# Fitting a nanobody to a helix-turn-helix domain from Cyanobium usitatum

The target is an HTH (helix-turn-helix) domain-containing protein from Cyanobium usitatum, possibly one domain of a longer chain. The binder is a nanobody, a single antibody domain that grips mainly with three loops, CDR1 to CDR3.

Target sequence: MDFRKLCSALRLLETQGGDARIADAQIIALLMERGPQTYEQLCSHLALSNSAVSRTVQRLSAINRKGKPGFGLVAVERDPREGRRYLALLSQRGRVFLDGIEAS

Starting nanobody sequence: QVQLVESGGGLVQPGGSLRLSCAASGFTLSSYSMAWFRQAPGKEREGVSWLSSSGSYTTYVDSVKDRFTISRHNANNTVYLQMNMLKPEDTAIYYCAAVRYGGYHDRDSYYDYWGQGTQVTVSS

The predicted pose of the binder on its target:
Amino acid sequence: MDFRKLCSALRLLETQGGDARIADAQIIALLMERGPQTYEQLCSHLALSNSAVSRTVQRLSAINRKGKPGFGLVAVERDPREGRRYLALLSQRGRVFLDGIEAS
Amino acid sequence: QVQLVESGGGLVQPGGSLRLSCAASGFTLSSYSMAWFRQAPGKEREGVSWLSSSGSYTTYVDSVKDRFTISRHNANNTVYLQMNMLKPEDTAIYYCAAVRYGGYHDRDSYYDYWGQGTQVTVSS
Repeated sequence: MDFRKLCSALRLLETQGGDARIADAQIIALLMERGPQTYEQLCSHLALSNSAVSRTVQRLSAINRKGKPGFGLVAVERDPREGRRYLALLSQRGRVFLDGIEAS
Repeated sequence: QVQLVESGGGLVQPGGSLRLSCAASGFTLSSYSMAWFRQAPGKEREGVSWLSSSGSYTTYVDSVKDRFTISRHNANNTVYLQMNMLKPEDTAIYYCAAVRYGGYHDRDSYYDYWGQGTQVTVSS
């Protein structure tokens, strides 16, 4: 995990308000460094359970499990190589906010 | 103004080598993930390689693994694609692309900045 990217993820979460969790920052930093990841890859790289990854990705998404707004920092797409899998990646909103944070 | 300019393309025999360069201006490459894409005549543009912003991670499409190497030289603000053991199937226009965060070799929609391309032709 790149220390600089972890710090940027923490600052990003700080600007959004609400309860930030360790897994929130870990997932953002990993996506910053490695790009799109399957849920299996997130579990493996971060040593997180499937349920922890799923909950965290949903919290970071534009629409959470309850159909209400999440942080909007992560997007989920079907994997074009394997349609039964999903990829998590930084959303455009997430990238715009990170640009502002790293410019300051 | 952000610009990416590719160079180093040309005509080469099968089995030969070429090194493409992508010079960046208007931003510092070490803050960006970089990729190479290519488009052969009559085909869709496909991803070739990707380099993370830290420089620590790379990916390659399977057809070029062990033949192509992406690298970066921060002092020159330039990304390279070393292409060895070239095949006629590698003939294409090669494009350099950049995005601040994330990216991967498999989707051109991940990238915000694009070069104009450089032609690589592999034929006897």

Both chains are numbered sequentially from their first residue. The site on the target combines helix residues such as M32, E33, R34, R95, L98, D99 and E102 with strand residues E77, L89 and L90 and loop residues G35, P36, D79, P80 and R81. It is a greasy patch ringed by both positive and negative charges.

All structures and outcomes here were computed by a structure prediction model, and none has been tested in the laboratory. For the starting nanobody, the model could not settle on a reliable placement against the target.

## 1. S31R

In CDR1, serine 31 became arginine. The design was predicted to bind more tightly than the start, so R31 was carried forward. The starting pose was too uncertain to compare contacts. In the new model R31 only grazed the target's E102. Opposite charges may help there, though so light a contact is thin evidence.

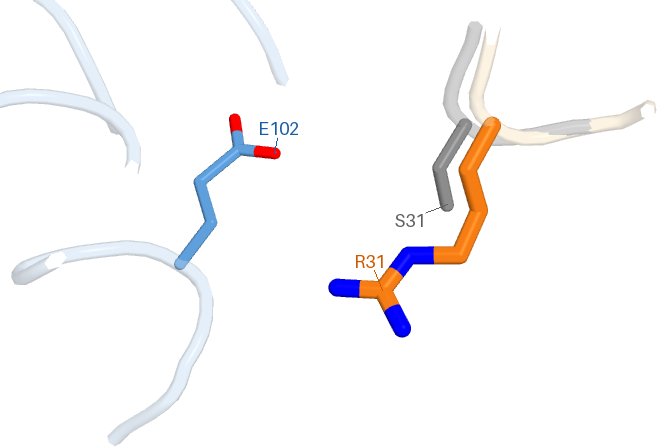
S31R in CDR1, with the old side chain in gray, the new one in orange and the target's E102 in blue. These views use one predicted model apiece and draw its polar contacts as dashes; the text counts only contacts that most of the models share.

## 2. S54Y, G102Q

Serine 54 in CDR2 became tyrosine, and glycine 102 in CDR3 became glutamine. The modelled interaction got far weaker, and the working design kept both original residues. There, S54 hydrogen-bonded to the target's E33, and G102 paired backbone to backbone with M32. With both mutations no dependable pose remained. Two bulkier side chains may have crowded the contact, but the pair cannot be separated.

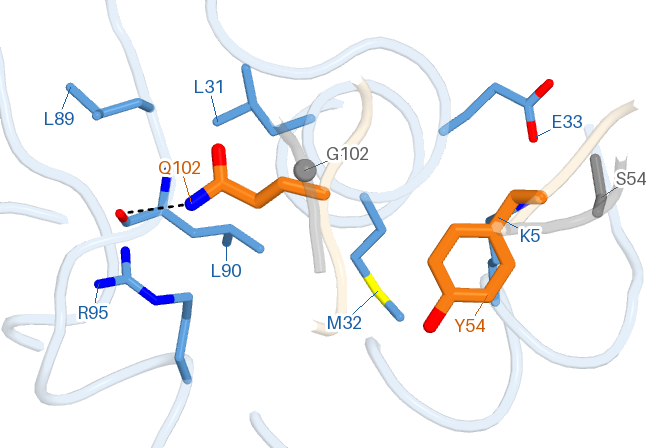
S54Y and G102Q, with target residues including E33, M32 and K5.

## 3. G103P, H105K

Two neighbors in CDR3 changed: glycine 103 to proline and histidine 105 to lysine. This design scored above the working design, and both mutations stayed. G103 had lightly touched the target's R34, G35 and P36, whereas P103 pressed against R34. Position 105 had no lasting contact before or after. Elsewhere, S56 gained a hydrogen bond to E33, while W50 lost its packing on R34. Proline's extra bulk and rigidity may have helped, but H105K came with it.

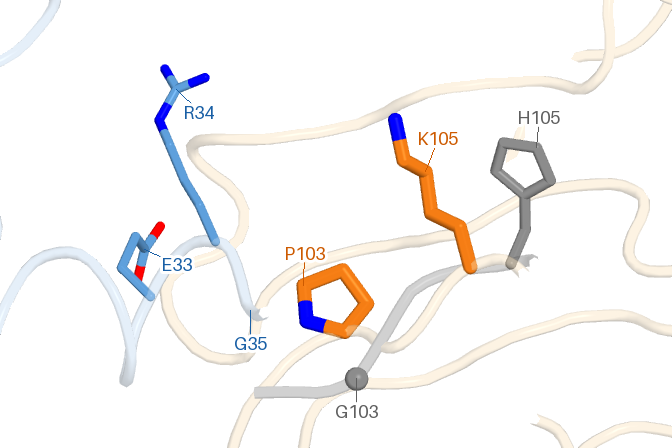
G103P and H105K in CDR3, with the target's E33, R34 and G35.

## 4. S56K, Y104F

Serine 56 in CDR2 became lysine, and tyrosine 104 in CDR3 became phenylalanine. The design was predicted to bind more weakly, so neither was kept. S56 had hydrogen-bonded to the target's E33; K56 held nothing steadily. Y104 had packed against P36; F104 merely brushed R81. The whole pose moved, costing S52 and S53 their hydrogen bonds to E33 and K5. With so much shifting at once, no single cause stands out.

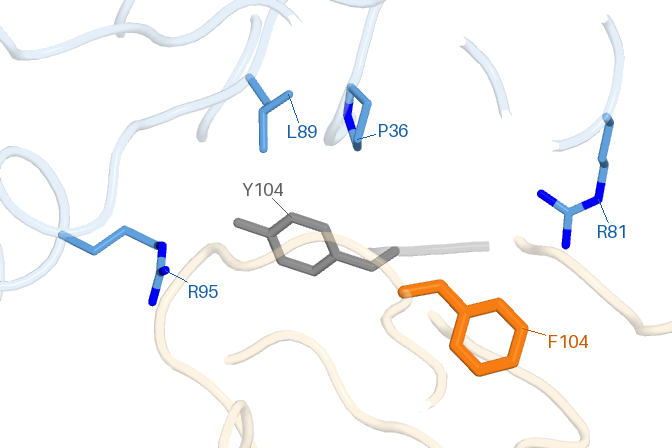
Y104F in CDR3, with the target's P36, R81, L89 and R95.

## 5. S53N, Y104R

Serine 53 in CDR2 became asparagine, and tyrosine 104 became arginine. The design scored below the working design, which stayed unchanged. Locally the contacts looked richer: N53 kept the hydrogen bond to the target's K5 and added one to the backbone of M32, while R104 still packed on P36 and formed a salt bridge with E77. Elsewhere, though, D106 lost its salt bridge with R81. That loss may have mattered, but the contacts do not settle it.

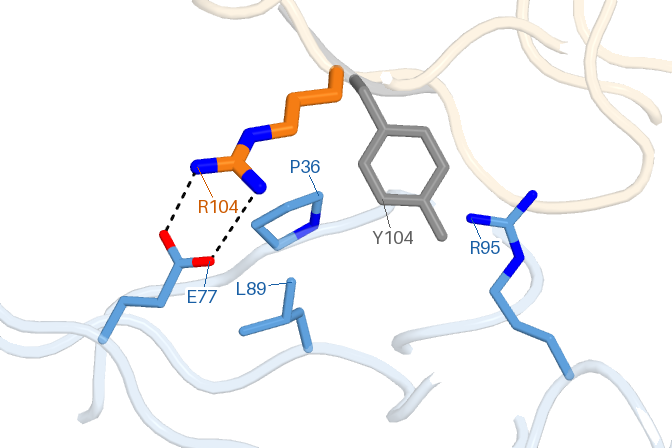
Y104R in CDR3, with the target's P36, E77, L89 and R95.

## 6. R31Q, R100H

Arginine 31 in CDR1 became glutamine, and arginine 100 in CDR3 became histidine. The predicted binding fell sharply, and both arginines were retained. R31 had made a salt bridge with the target's E102, despite sitting near the like-charged R4, and R100 had paired with D99 while packing on E102. The changed design had no trustworthy pose. Removing positive charge beside two acids probably hurt, though the shares of the two mutations are unknown.

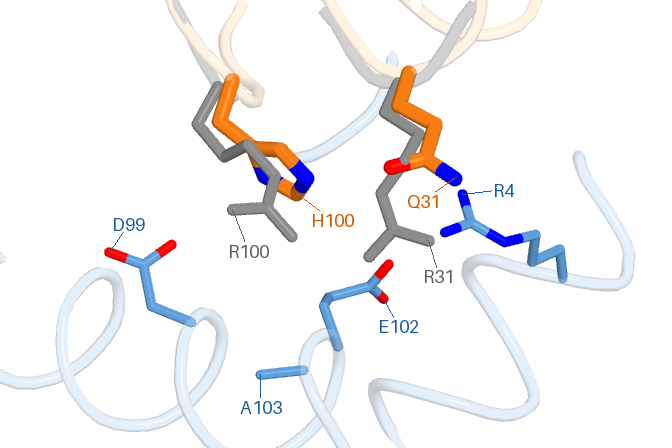
R31Q and R100H laid onto the earlier design's pose, with the target's R4, D99 and E102.

## 7. G102S

Glycine 102 in CDR3 became serine, this time with no other change. The modelled interaction got much weaker, and glycine stayed. G102 had paired with the backbone of the target's M32, and with serine the model lost its firm placement. Here the drop belongs to one mutation: even a small side chain seems unwelcome where the two backbones meet.

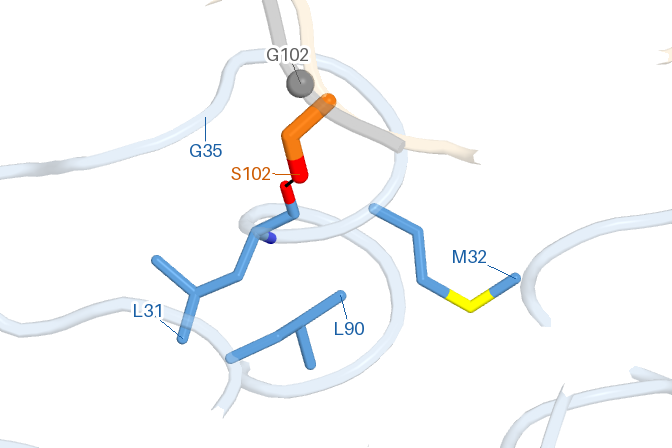
G102S in CDR3, with the target's L31, M32, G35 and L90.

## 8. S54K, S56D

Two CDR2 serines changed, 54 to lysine and 56 to aspartate. The design was predicted to bind far more weakly, and both serines remained. Each had hydrogen-bonded to the target's E33. D56 would bring a negative charge toward that glutamate, a likely source of repulsion, whereas K54 carries the opposite charge. With no reliable pose for the pair, their effects cannot be divided.

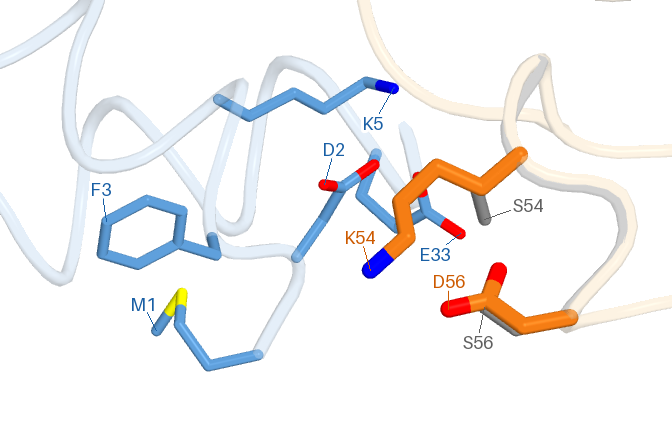
S54K and S56D laid onto the earlier design's pose, with target residues including K5 and E33.

## 9. S56T, Y101F

Serine 56 became threonine, and tyrosine 101 in CDR3 became phenylalanine. Both are modest changes, yet the design scored far below the working design and was dropped. Y101 had lain against the target's M32, L90, R95, L98 and E102, with hydrogen bonds to D99 and to the backbone of L98 and D99. Phenylalanine keeps the ring but lacks the hydroxyl needed for those bonds. That may explain much of the fall, though S56T could have contributed.

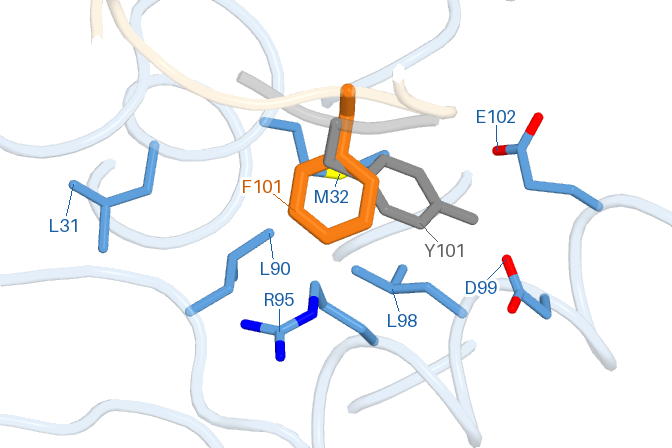
Y101F laid onto the earlier design's pose, with target residues including M32, L98 and D99.

## 10. S52R, Y110E

Serine 52 in CDR2 became arginine, and tyrosine 110 in CDR3 became glutamate. The modelled interaction got far weaker, and neither mutation was kept. S52 had packed on and hydrogen-bonded to the target's E33; Y110 had packed on L89 and hydrogen-bonded to E77. The new pose was unreliable. A glutamate facing E77 would set two negative charges against each other, one plausible problem among others.

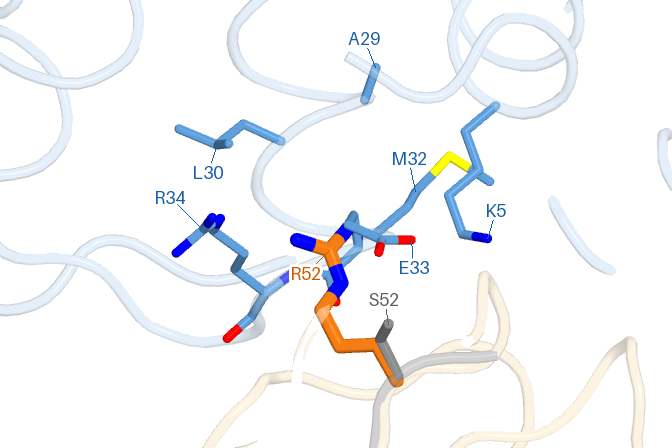
S52R laid onto the earlier design's pose, with target residues including K5, E33 and R34.

## 11. G102D

Glycine 102 became aspartate, again as a lone mutation. It was predicted to bind far more weakly, so the working design kept its glycine. The backbone pairing with the target's M32 could no longer be placed with confidence. As with serine, the added side chain probably disturbs a tight spot.

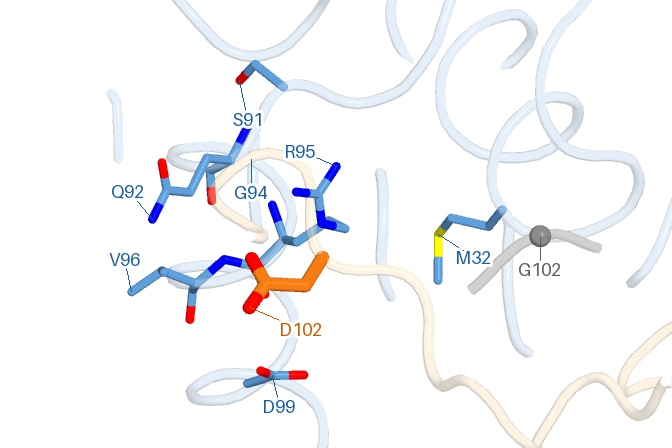
G102D laid onto the earlier design's pose, with target residues including M32, R95 and D99.

## 12. S33A, D108E

Serine 33 in CDR1 became alanine, and aspartate 108 in CDR3 became glutamate. The design was predicted to bind more tightly, and both mutations joined the working design. Neither position held the target steadily before or after. Nearby CDR3 residues did gain contacts: D106 packed on the target's P80, R107 on L89 and Y110 on R95. Any benefit may be indirect, and the contacts do not say which mutation produced it.

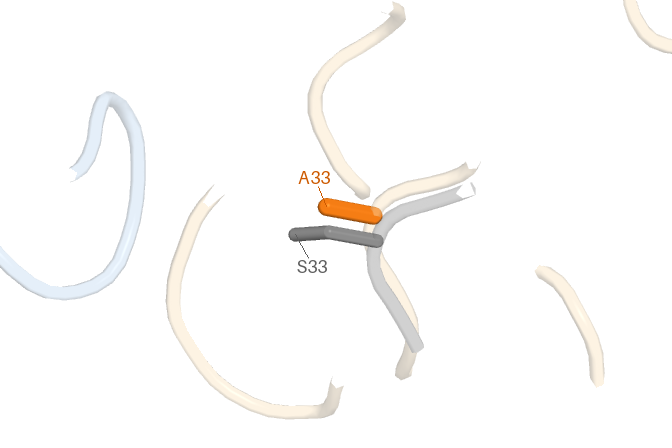
S33A in CDR1, with no target residue close enough to be drawn.

## 13. S30Q, G102T

Serine 30 in CDR1 became glutamine, and glycine 102 became threonine. The design scored below the working design, and both changes were discarded. Q30, like S30, made no steady contact. T102 packed on the target's M32 and its side chain hydrogen-bonded to the M32 backbone, replacing the earlier backbone pairing. Meanwhile R31 lost its salt bridge with E102, and Y101 its packing on M32. The threonine may have disturbed its surroundings.

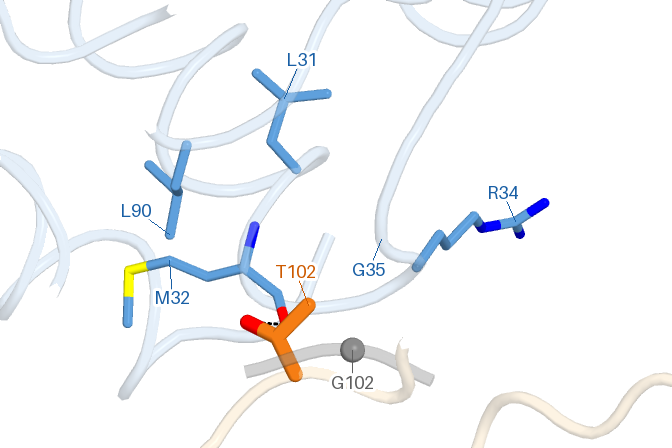
G102T in CDR3, with target residues including M32, R34 and L90.

## 14. Y57W, Y101V

Tyrosine 57 in CDR2 became tryptophan, and tyrosine 101 became valine. The predicted binding dropped steeply, and both tyrosines stayed. Y57 had packed on the target's R34, while Y101 combined broad packing with hydrogen bonds around L98 and D99. Valine has neither ring nor hydroxyl, so it could not replace that mix. Y57W may have added to the damage.

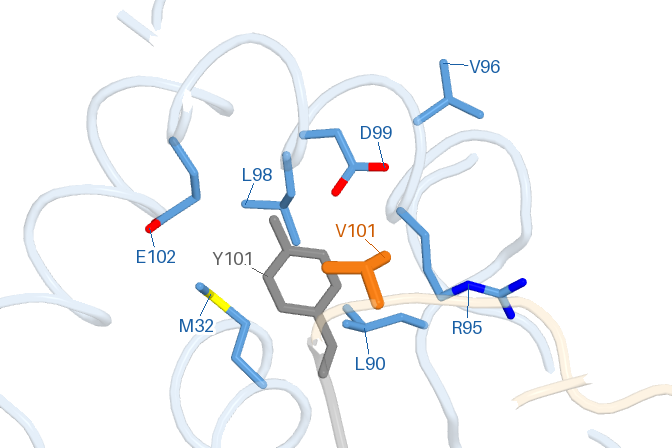
Y101V laid onto the earlier design's pose, with target residues including M32, L98 and D99.

## 15. S109D, Y110L

Near the end of CDR3, serine 109 became aspartate and tyrosine 110 became leucine. The modelled interaction got stronger, and both mutations were carried forward. Position 109 had no lasting contact either way. Y110 had packed on the target's L89 and R95; L110 kept only R95, and R107 also let go of L89. The visible contacts shrank, so they do not explain the gain.

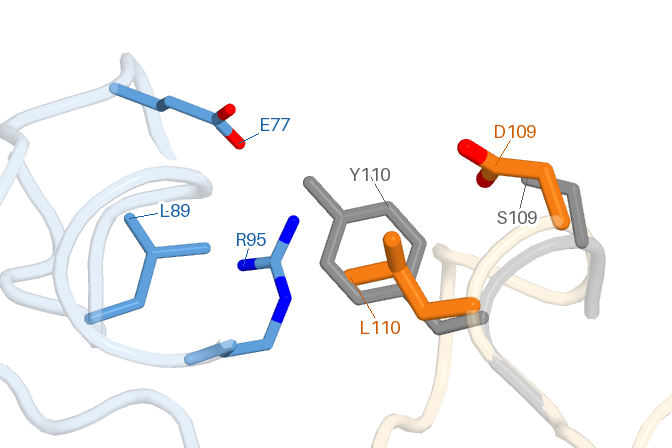
S109D and Y110L in CDR3, with the target's E77, L89 and R95.

## 16. S54H, Y101R

Serine 54 became histidine, and tyrosine 101 became arginine. This design scored far below the working design, which was left as it was. S54's hydrogen bond to the target's E33 and Y101's wide network could no longer be modelled reliably. Arginine lacks the aromatic ring and would bring positive charge toward R95, although acids lie close by too. S54H clouds the verdict.

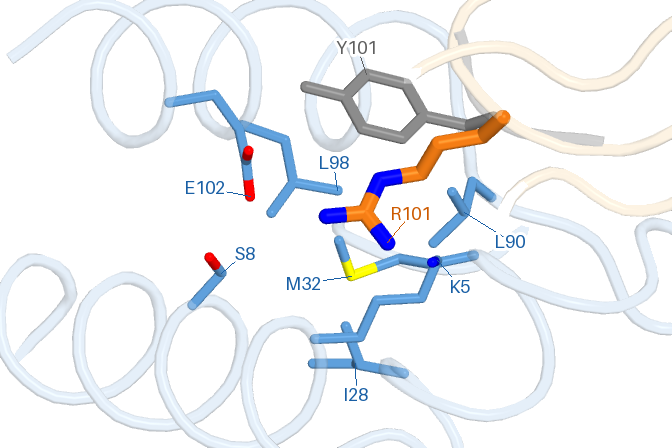
Y101R laid onto the earlier design's pose, with target residues including M32, L90 and E102.

## 17. P103S, D106W

In CDR3, proline 103 became serine and aspartate 106 became tryptophan. The design was predicted to bind far more weakly, so proline and aspartate remained. P103 had packed on the target's R34. D106 had packed on P80 and R81 and formed a salt bridge with R81, despite the nearby negative charge of D79. Uncharged tryptophan cannot form that salt bridge, but the loss of P103 may matter as well.

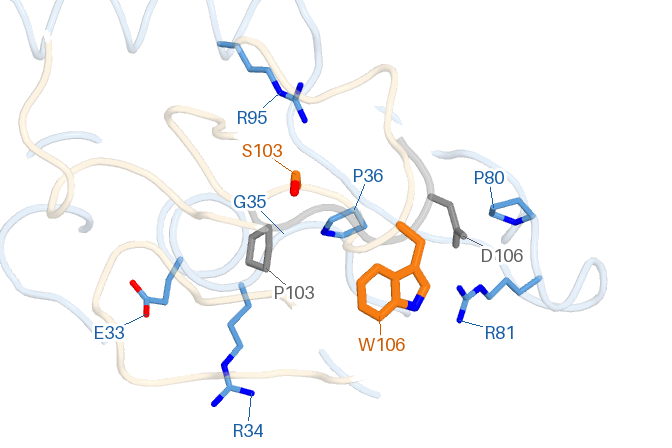
P103S and D106W in CDR3, with target residues including R34, P80 and R81.

## 18. S53K, Y57W

Serine 53 became lysine, and tyrosine 57 became tryptophan, both in CDR2. The modelled interaction got far weaker, and neither was adopted. S53 had hydrogen-bonded to the target's K5, and Y57 had packed on R34. Lysine at 53 would point one positive charge toward another, a likely penalty. The larger tryptophan may also have fitted poorly.

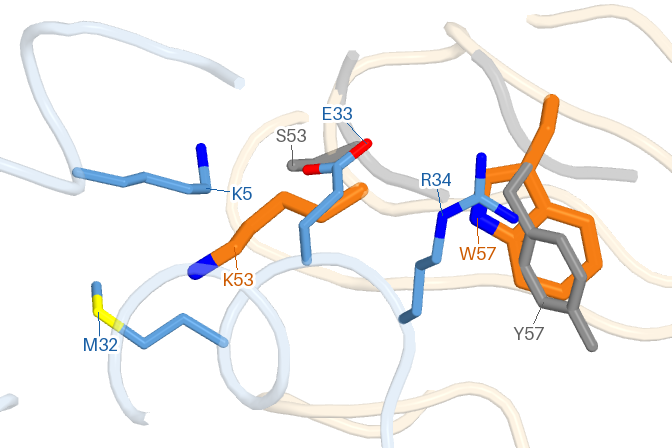
S53K and Y57W in CDR2, with the target's K5, M32, E33 and R34.

## 19. G102A, L110Y

Glycine 102 became alanine, and leucine 110 went back to tyrosine. The predicted binding was far weaker, and the working design held. A102 packed on the target's M32, but the backbone pairing was gone. Y110 exchanged R95 for L89, and Y101 lost its packing on L90. Alanine adds only a methyl group, so the spot may tolerate very little, though L110Y shares the blame.

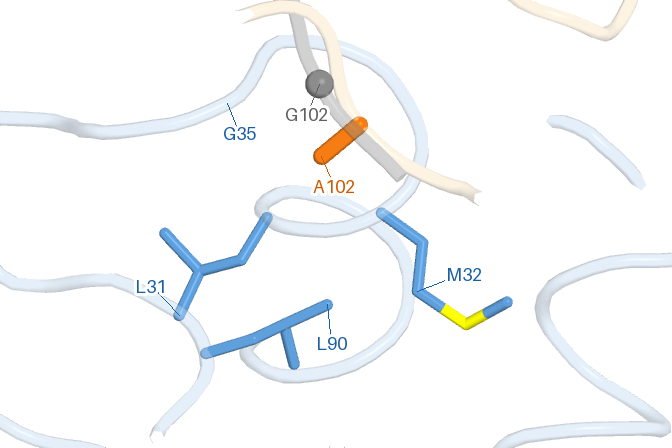
G102A in CDR3, with the target's L31, M32, G35 and L90.

## The final design

The best design overall was the one reached with S109D and Y110L. It carries seven mutations: S31R, S33A, G103P, H105K, D108E, S109D and Y110L. It is predicted to bind far more tightly than the start, with a confidently modelled interface.

Final nanobody sequence: QVQLVESGGGLVQPGGSLRLSCAASGFTLSRYAMAWFRQAPGKEREGVSWLSSSGSYTTYVDSVKDRFTISRHNANNTVYLQMNMLKPEDTAIYYCAAVRYGPYKDREDLYDYWGQGTQVTVSS

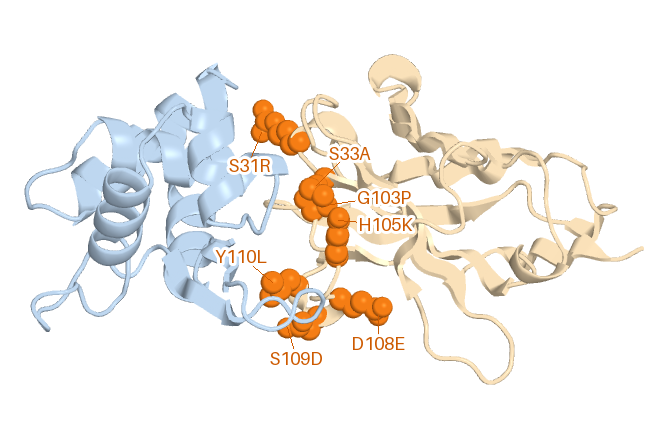
The whole final complex, with the target in pale blue, the binder in pale orange and the side chains that differ from the start as orange spheres.

## What this target wants from a binder

The predictions favor a glycine at 102, beside the target's M32. All five replacements scored lower, two of them as lone mutations, so side chains are best avoided there.

They also favor tyrosine at 101, where a ring and a hydroxyl serve both the greasy patch and D99. Phenylalanine, valine and arginine all came with large losses, though always alongside another mutation.

In CDR2, small polar serines at 52, 53, 54 and 56 suit E33 and K5. Larger or charged replacements never helped, but none was tested alone. Tyrosine at 57, against R34, looks preferable to tryptophan, with the same caveat.

Charge should match its surroundings. Arginine at 31 helped on its own near E102, and arginine at 100 also faces acids. Aspartate at 106 pairs with R81. Tyrosine at 104, beside P36, outscored designs with phenylalanine or arginine.

Proline at 103 and leucine at 110 belong to the best design, but their separate contributions are unproven. The same goes for the changes at 33, 105, 108 and 109, which made no steady contact of their own. Gains there are a reminder that contacts alone do not account for every prediction.